# Nanobody variants against a Rickettsiaceae PIN domain-containing protein

Target sequence, possibly one domain of the protein: MQQKNKSLLKSEHILLDTSEVITLLKKETGYKLIEEIIANSSISSVNLSELVSVLVRTNIPMHEIDKIITDIVPTIIPFSKEIAIEAGKLTSFTKQYGLSLGDRACIATGMYHNMIIYTTDKIWAELKIKDANIKLIR

Starting nanobody (VHH): QVQLVESGGGLVQPGGSLRLSCAASGFDFEDALSIWVRQAPGKGPEWIAYILPFGHTWRDDSTKGRFTISRDNAKNTLYLQMTSLKPEDTALYYCARLSLGGSDSSYRGPGTQVTVSS

Predicted starting complex, target first:
Amino acid sequence: MQQKNKSLLKSEHILLDTSEVITLLKKETGYKLIEEIIANSSISSVNLSELVSVLVRTNIPMHEIDKIITDIVPTIIPFSKEIAIEAGKLTSFTKQYGLSLGDRACIATGMYHNMIIYTTDKIWAELKIKDANIKLIR
Amino acid sequence: QVQLVESGGGLVQPGGSLRLSCAASGFDFEDALSIWVRQAPGKGPEWIAYILPFGHTWRDDSTKGRFTISRDNAKNTLYLQMTSLKPEDTALYYCARLSLGGSDSSYRGPGTQVTVSS
């Protein structure tokens, strides 16, 4: 069952956005692929902020939220000046399609570090952003 | 409507074992963050274990492998297997269910008392 994850995925360079972590946590369609790769995945620190924002609206105490995030998400990539500039450059191309700062930060992080970006959002895959390796989870 | 009912507590000697159960109705444990919480007299609530919808489990370091959370989705029941019980484990144990979807609704049971008496 688990024999395919390394051969199908260049696992050391996988980037998830906030929606993929939530898909796993809520066991939504597509979660099984995320479960197989999350131990070797990263998220941007901007997407970390978005994830925390979702979780603080629950009755989960903040200390427990930190534990859950730390337990699930192995690697956080800082939102550096260089990545922030790249995220800003994406604005005019992506804004009309409803992409947020968090979405642009994720894409820019993946571009900057040459990572595979997994998304549940068909629009990301359709944008054909140059130098972004975006794959759709279904 | 959502209900949670714990059972399996009681008086036990140090070093003993208990298995706590939490039967749920009105929701599936499969769809929620499910937790065992304990509260000793005069202390705040302490999360001791959780299981996520996709099956990932966590346990607080204070249990040091003595406690194991599990669930049976067919019976819609959450379990806490406790071994090597210590007087410090004396508390009211209850299960809780929290939504991960931004809802502020949460549910807990009335709890089951565990007393570890020397």

The target site comprised helical surfaces around Leu25, Tyr31, Ile68, Asp71 and Ile72, with loops at Lys27 and Asn59 to Pro61. The nanobody's second complementarity-determining region (CDR2) lay against the helices, while CDR3 reached target Leu25, Lys26, Asn59 and Ile60. Numbering is sequential along each chain and follows no antibody scheme.

All structures and binding outcomes were computed rather than measured. Each round applied mutations to the running best, which changed only where stated.

## CDR2 and the neighbouring loops

Round 1 combined Phe54→Ser and Leu100→Phe. Binder Phe54 had rested against target Leu24, Leu25, Tyr31 and Glu35, and binder Leu100 against target Leu25 and Lys26. Predicted affinity fell sharply relative to the starting design. No reliable binding pose emerged, and the loss of one ring could not be separated from the addition of another.

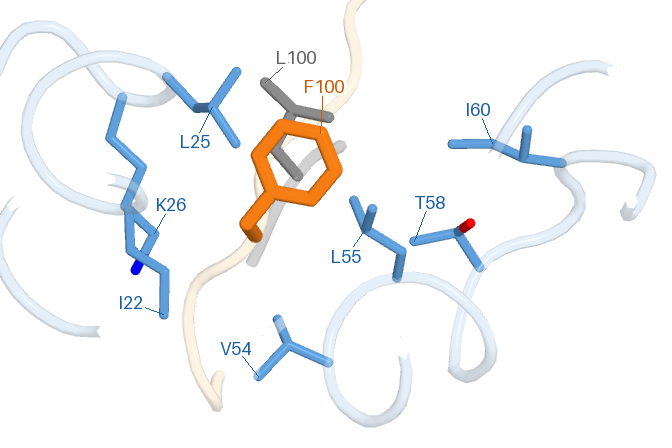
Leu100→Phe near target Leu25 and Lys26, with the old side chain gray, the new one orange and target residues blue. Only one of the repeated predictions is pictured each time, with dashes for its possible hydrogen bonds; the text counts only contacts that most of the models share.

Round 2 made Phe54→Leu alone, at the contact with target Leu24, Leu25, Tyr31 and Glu35. The prediction was a severe impairment, with no dependable pose. Since leucine is also hydrophobic, this patch probably required the size or flat face of the ring.

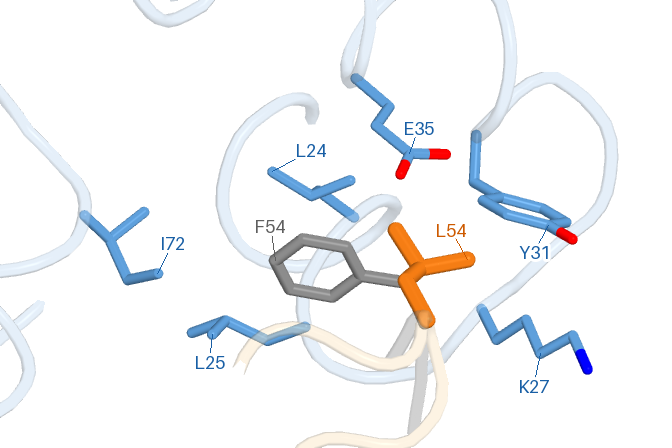
Phe54→Leu, laid onto the earlier pose, near target Leu24, Leu25 and Tyr31.

Round 3 paired Tyr50→Asn with Leu52→Val. The tyrosine had touched target Ile68 and hydrogen-bonded to Asp71, while the leucine had covered target Leu25 and Ile72. The variant was predicted to bind far less readily and could not be placed with confidence. Both mutations shortened side chains, plausibly leaving nonpolar target surface uncovered, but neither was isolated.

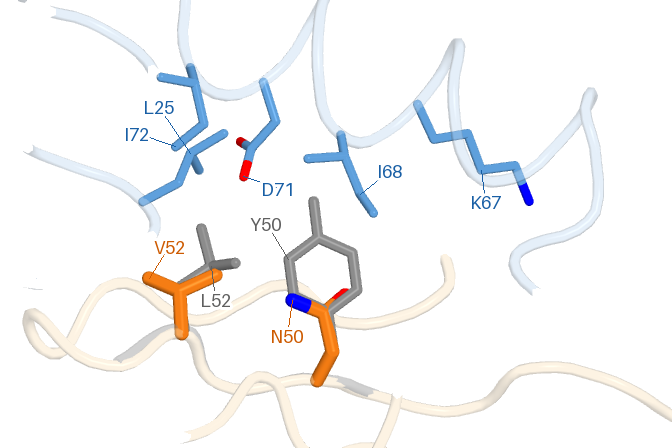
Tyr50→Asn and Leu52→Val, laid onto the earlier pose, near target Leu25, Ile68, Asp71 and Ile72.

In round 4, Phe54→Thr replaced the ring beside target Leu24, Leu25 and Tyr31. Computed affinity dropped steeply, and the pose was uncertain. A short, branched, partly polar side chain presumably could not span this largely hydrophobic patch.

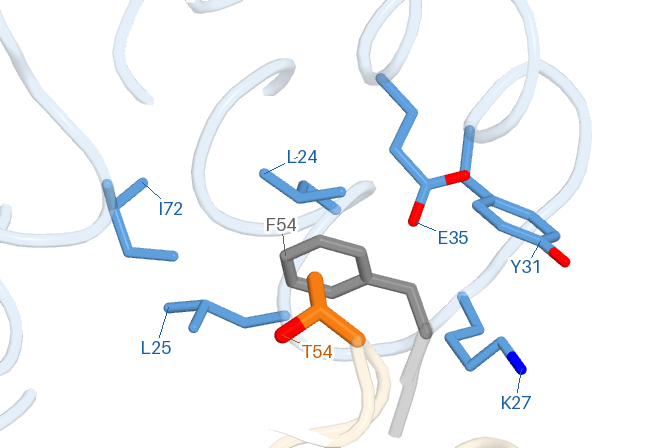
Phe54→Thr near target Leu24, Leu25, Tyr31 and Glu35.

Round 5 introduced Asp31→Glu in CDR1 and His56→Tyr in CDR2. The aspartate had no stable target contact, whereas the histidine had hydrogen-bonded to target Asp71 and lain against Asp71 and Ile72. Modelling indicated a large impairment and gave no trustworthy complex. Its contacts made position 56 the likelier cause, although this pair could not establish that.

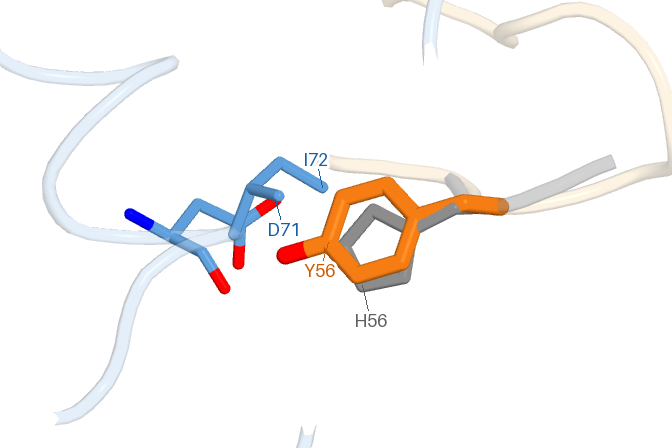
His56→Tyr, laid onto the earlier pose, beside target Asp71 and Ile72.

Round 6 combined Tyr50→Met, at the contact with target Ile68 and Asp71, with Ser99→Gly, at a CDR3 residue that had grazed target Thr58. The nanobody was expected to bind much less readily, and its placement was unresolved. Methionine lacks tyrosine's ring and hydroxyl, and glycine loosens a backbone, so either could have contributed.

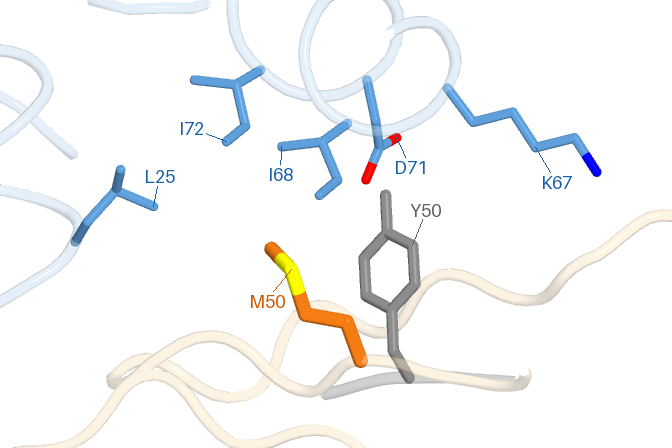
Tyr50→Met near target Ile68, Asp71 and Ile72.

Round 7 tested Ser99→Gly alone, beside target Thr58. Predicted affinity decreased greatly, with no reliable pose. So faint a contact did not explain the loss; added flexibility may have disturbed the shape of CDR3.

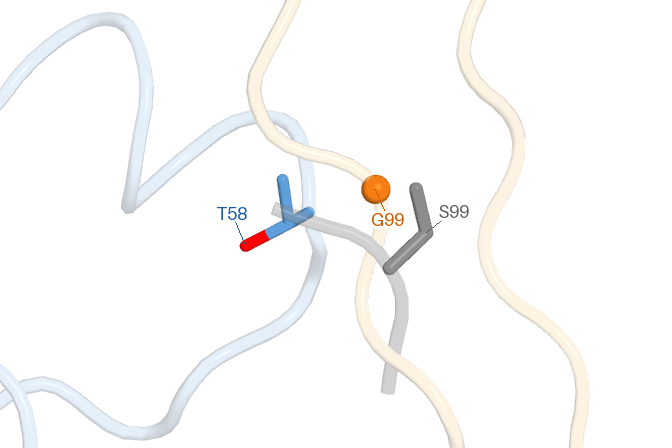
Ser99→Gly beside target Thr58.

In round 8, Phe54→Gly removed the side chain that had met target Leu24, Leu25, Tyr31 and Glu35. A major impairment was predicted, without a credible pose. Together with the leucine and threonine variants, this suggested that the ring anchored CDR2.

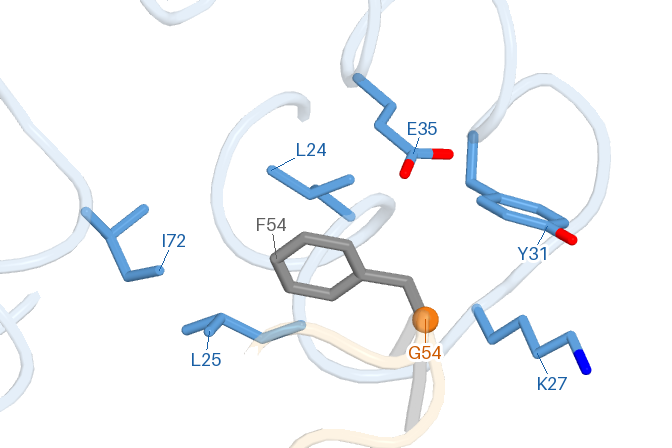
Phe54→Gly, laid onto the earlier pose, near target Leu24, Leu25 and Tyr31.

## Around target Asn59, Asp71 and Ile72

Round 9 made Ser106→Gly at a residue that had touched and hydrogen-bonded to target Asn59. The variant was predicted to bind about as before and was not retained. Glycine made no lasting target contact, so the serine's bond appeared dispensable, perhaps because water could replace it.

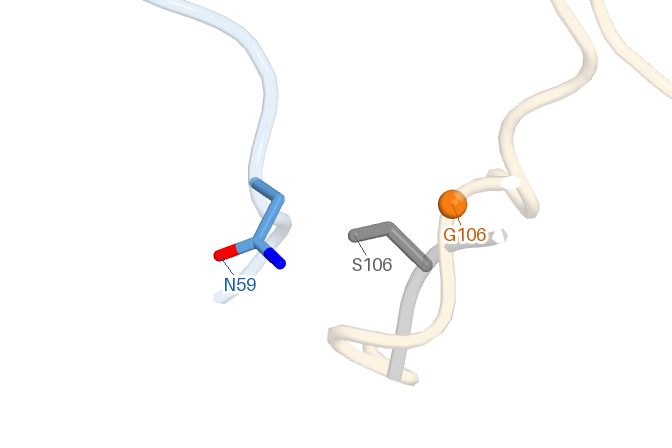
Ser106→Gly beside target Asn59.

Round 10 tested His56→Tyr alone, at the contact with target Asp71 and Ile72. Modelled affinity fell far below that of the running best, and no pose was dependable. This mutation was therefore sufficient for a loss like that of round 5. The longer tyrosine probably could not reproduce histidine's hydrogen-bond geometry.

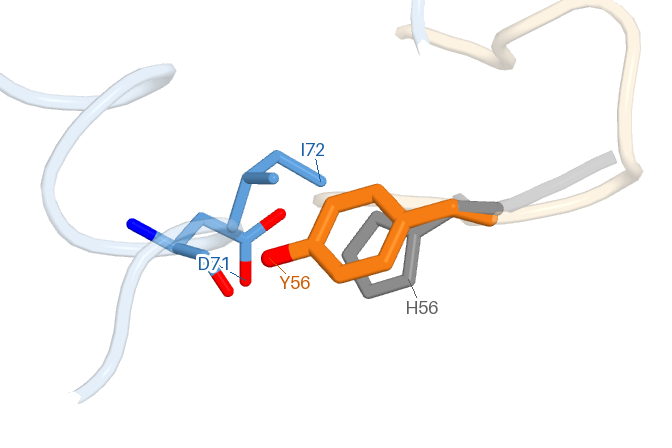
His56→Tyr, overlaid on the earlier pose, with target Asp71 and Ile72.

In round 11, Tyr50→Arg replaced the ring that had met target Ile68 and Asp71. The computed result was a severe impairment, with the complex poorly defined. Although arginine can pair with aspartate, its charge apparently could not substitute for a ring covering target Ile68 while holding a hydroxyl toward Asp71.

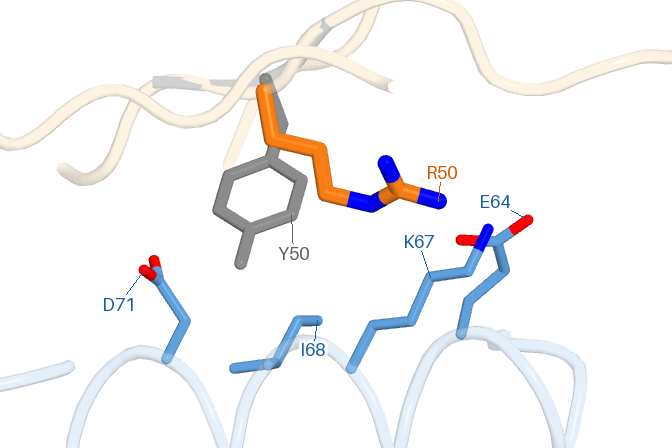
Tyr50→Arg, laid onto the earlier pose, near target Glu64, Lys67, Ile68 and Asp71.

Round 12 introduced Leu52→Phe at the contact with target Leu25 and Ile72. The nanobody was predicted to bind far more readily and became the running best. Phenylalanine kept both partners, probably filling the hydrophobic space between them more fully. Binder Trp47 gained a backbone hydrogen bond with target Glu64 and contact with Ile68, and binder Phe54 reached target Lys27. Meanwhile, binder Leu33 left target Ile60, and target Asn59 lost its backbone hydrogen bond with binder Asp104 and its packing with binder Ser106.

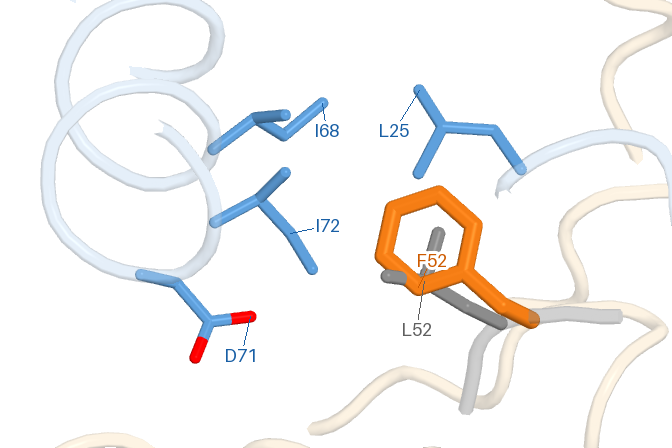
Leu52→Phe among target Leu25, Ile68, Asp71 and Ile72.

## CDR3 and the target surface around Thr58

Round 13 made Asp104→Gly at a residue with no persistent target contact in the running best. Predicted affinity decreased sharply. Glycine made no steady contact either, but binder Tyr50 lost its hydrogen bond to target Asp71. Binder Trp47 exchanged its bond to target Glu64 and contact with Ile68 for contact with Pro61, while binder Phe52 reached target Ile68. These distant changes suggested that the aspartate helped shape CDR3 and thereby seat the nanobody.

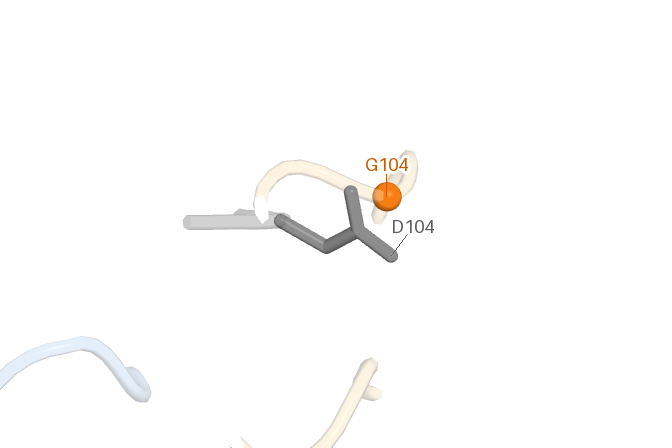
Asp104→Gly, with no target residue close enough to be drawn.

Round 14 combined Leu98→Tyr and Ser103→Asp. The leucine had rested on target Ile60, and the serine had no regular target partner. An improvement was predicted, and both mutations were carried forward. The tyrosine stayed on target Ile60, the aspartate found no steady partner, and binder Trp47 lost contact with target Ile68. The contacts did not explain the gain, and neither mutation could be credited alone.

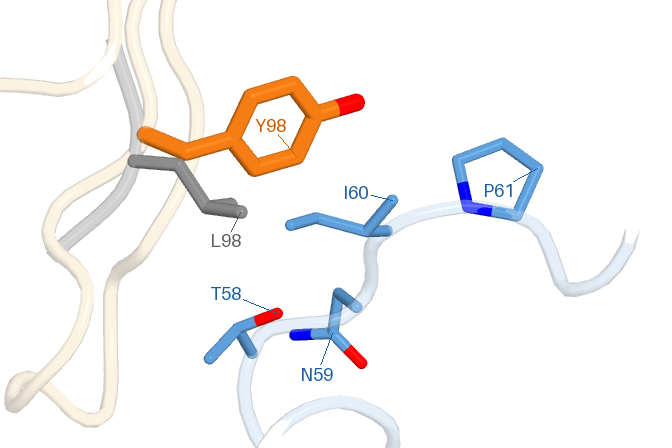
Leu98→Tyr near target Thr58, Asn59, Ile60 and Pro61.

Round 15 introduced Ser99→Phe, where the serine by then had no stable target contact. The variant was expected to bind more readily and became the running best. The ring only brushed target Thr58, but binder Tyr98 now also lay against that threonine. Binder Trp47 regained target Ile68 and formed a backbone hydrogen bond with Lys67, while target Lys27 lost its salt bridge with binder Glu30 and its packing with binder Pro53. Like the glycine result, this suggested that position 99 acted through loop conformation.

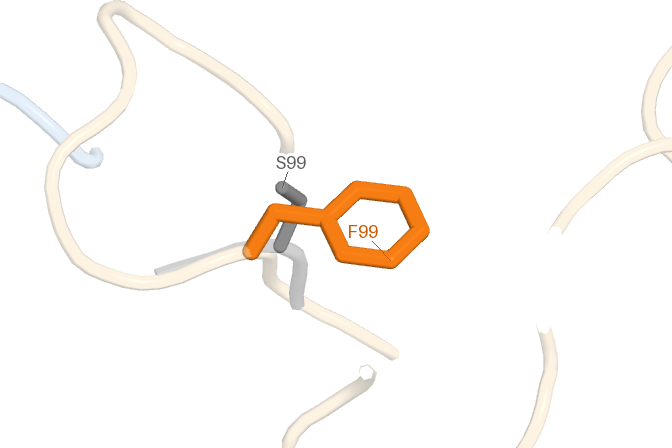
Ser99→Phe, with no target residue near enough to be shown.

## Around target Leu25 and Lys27

Round 16 paired Pro53→Ala with Phe99→Gln. The proline had lightly touched target Leu25, Lys26 and Lys27, and the phenylalanine had skimmed target Thr58. Computed affinity was roughly maintained, and the pair was not kept. Target Lys27 met the alanine and recovered its salt bridge with binder Glu30, but also lay near the like charge of binder Arg71. The glutamine still grazed target Thr58, and binder Tyr98 added contact with target Asn59. Neither replaced side chain seemed essential, although opposing effects may have cancelled.

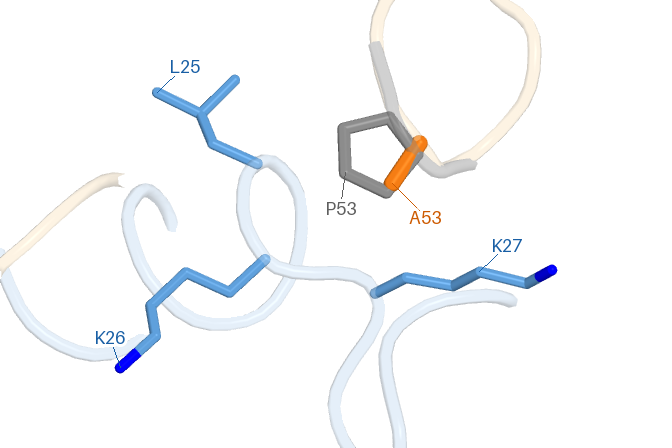
Pro53→Ala near target Leu25, Lys26 and Lys27.

In round 17, Phe52→Leu restored the starting residue between target Leu25 and Ile72. The prediction was an impairment. Leucine kept both partners, but binder Trp47 lost its backbone hydrogen bonds with target Glu64 and Lys67 and its contact with Ile68. Target Lys27 paired with binder Glu30 while approaching binder Arg71, and binder Asp104 gained a backbone hydrogen bond to target Asn59. As in round 12, the larger ring appeared to seat the wider interface better.

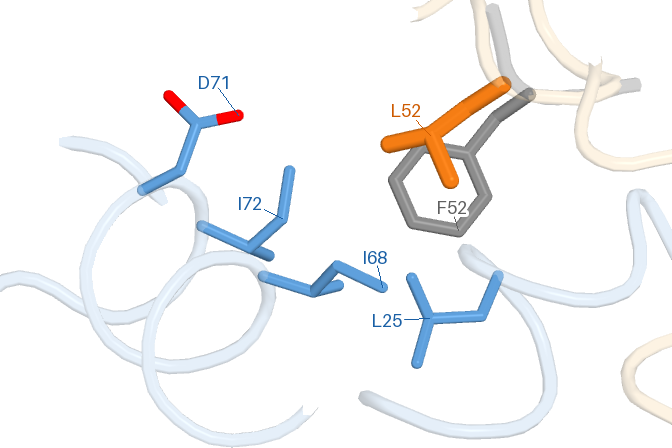
Phe52→Leu among target Leu25, Ile68, Asp71 and Ile72.

## The whole interface

The overall best design came from round 15 and carried Leu52→Phe, Leu98→Tyr, Ser99→Phe and Ser103→Asp. It was predicted to bind far better than the start, with a confidently modelled interface.

Final nanobody: QVQLVESGGGLVQPGGSLRLSCAASGFDFEDALSIWVRQAPGKGPEWIAYIFPFGHTWRDDSTKGRFTISRDNAKNTLYLQMTSLKPEDTALYYCARYFLGGDDSSYRGPGTQVTVSS

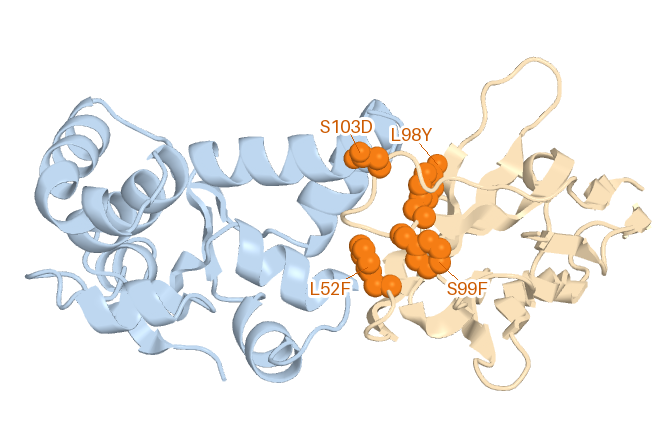
The final complex, with the target pale blue, the binder pale orange and side chains that differ from the start as orange spheres.

The predictions favored an aromatic CDR2. Binder Phe54 covered the target patch around Leu24, Leu25 and Tyr31, and binder Phe52 bridged target Leu25 and Ile72. Target Asp71 was best served by hydrogen bonds from binder Tyr50 and His56, with binder Trp58 alongside. Framework Trp47, never varied, extended the interface across target Ile60, Glu64, Lys67 and Ile68.

In the favored CDR3, Tyr98, introduced together with Asp103, lay on target Thr58 and Ile60, and the hydrophobic Leu100 met target Leu25 and Lys26. Hydrogen bonds joined binder Gly102 to target Thr58, and binder Asp104 to target Arg57 and Asn59. Binder position 99 did better with phenylalanine than serine, although glutamine was tolerated alongside Ala53, and position 106 tolerated glycine.

On the binder, the predictions argued against smaller, nonaromatic residues at 52 and 54, arginine at 50, tyrosine at 56, and glycine at 99 or 104, even where the replaced side chain had shown little contact with the target.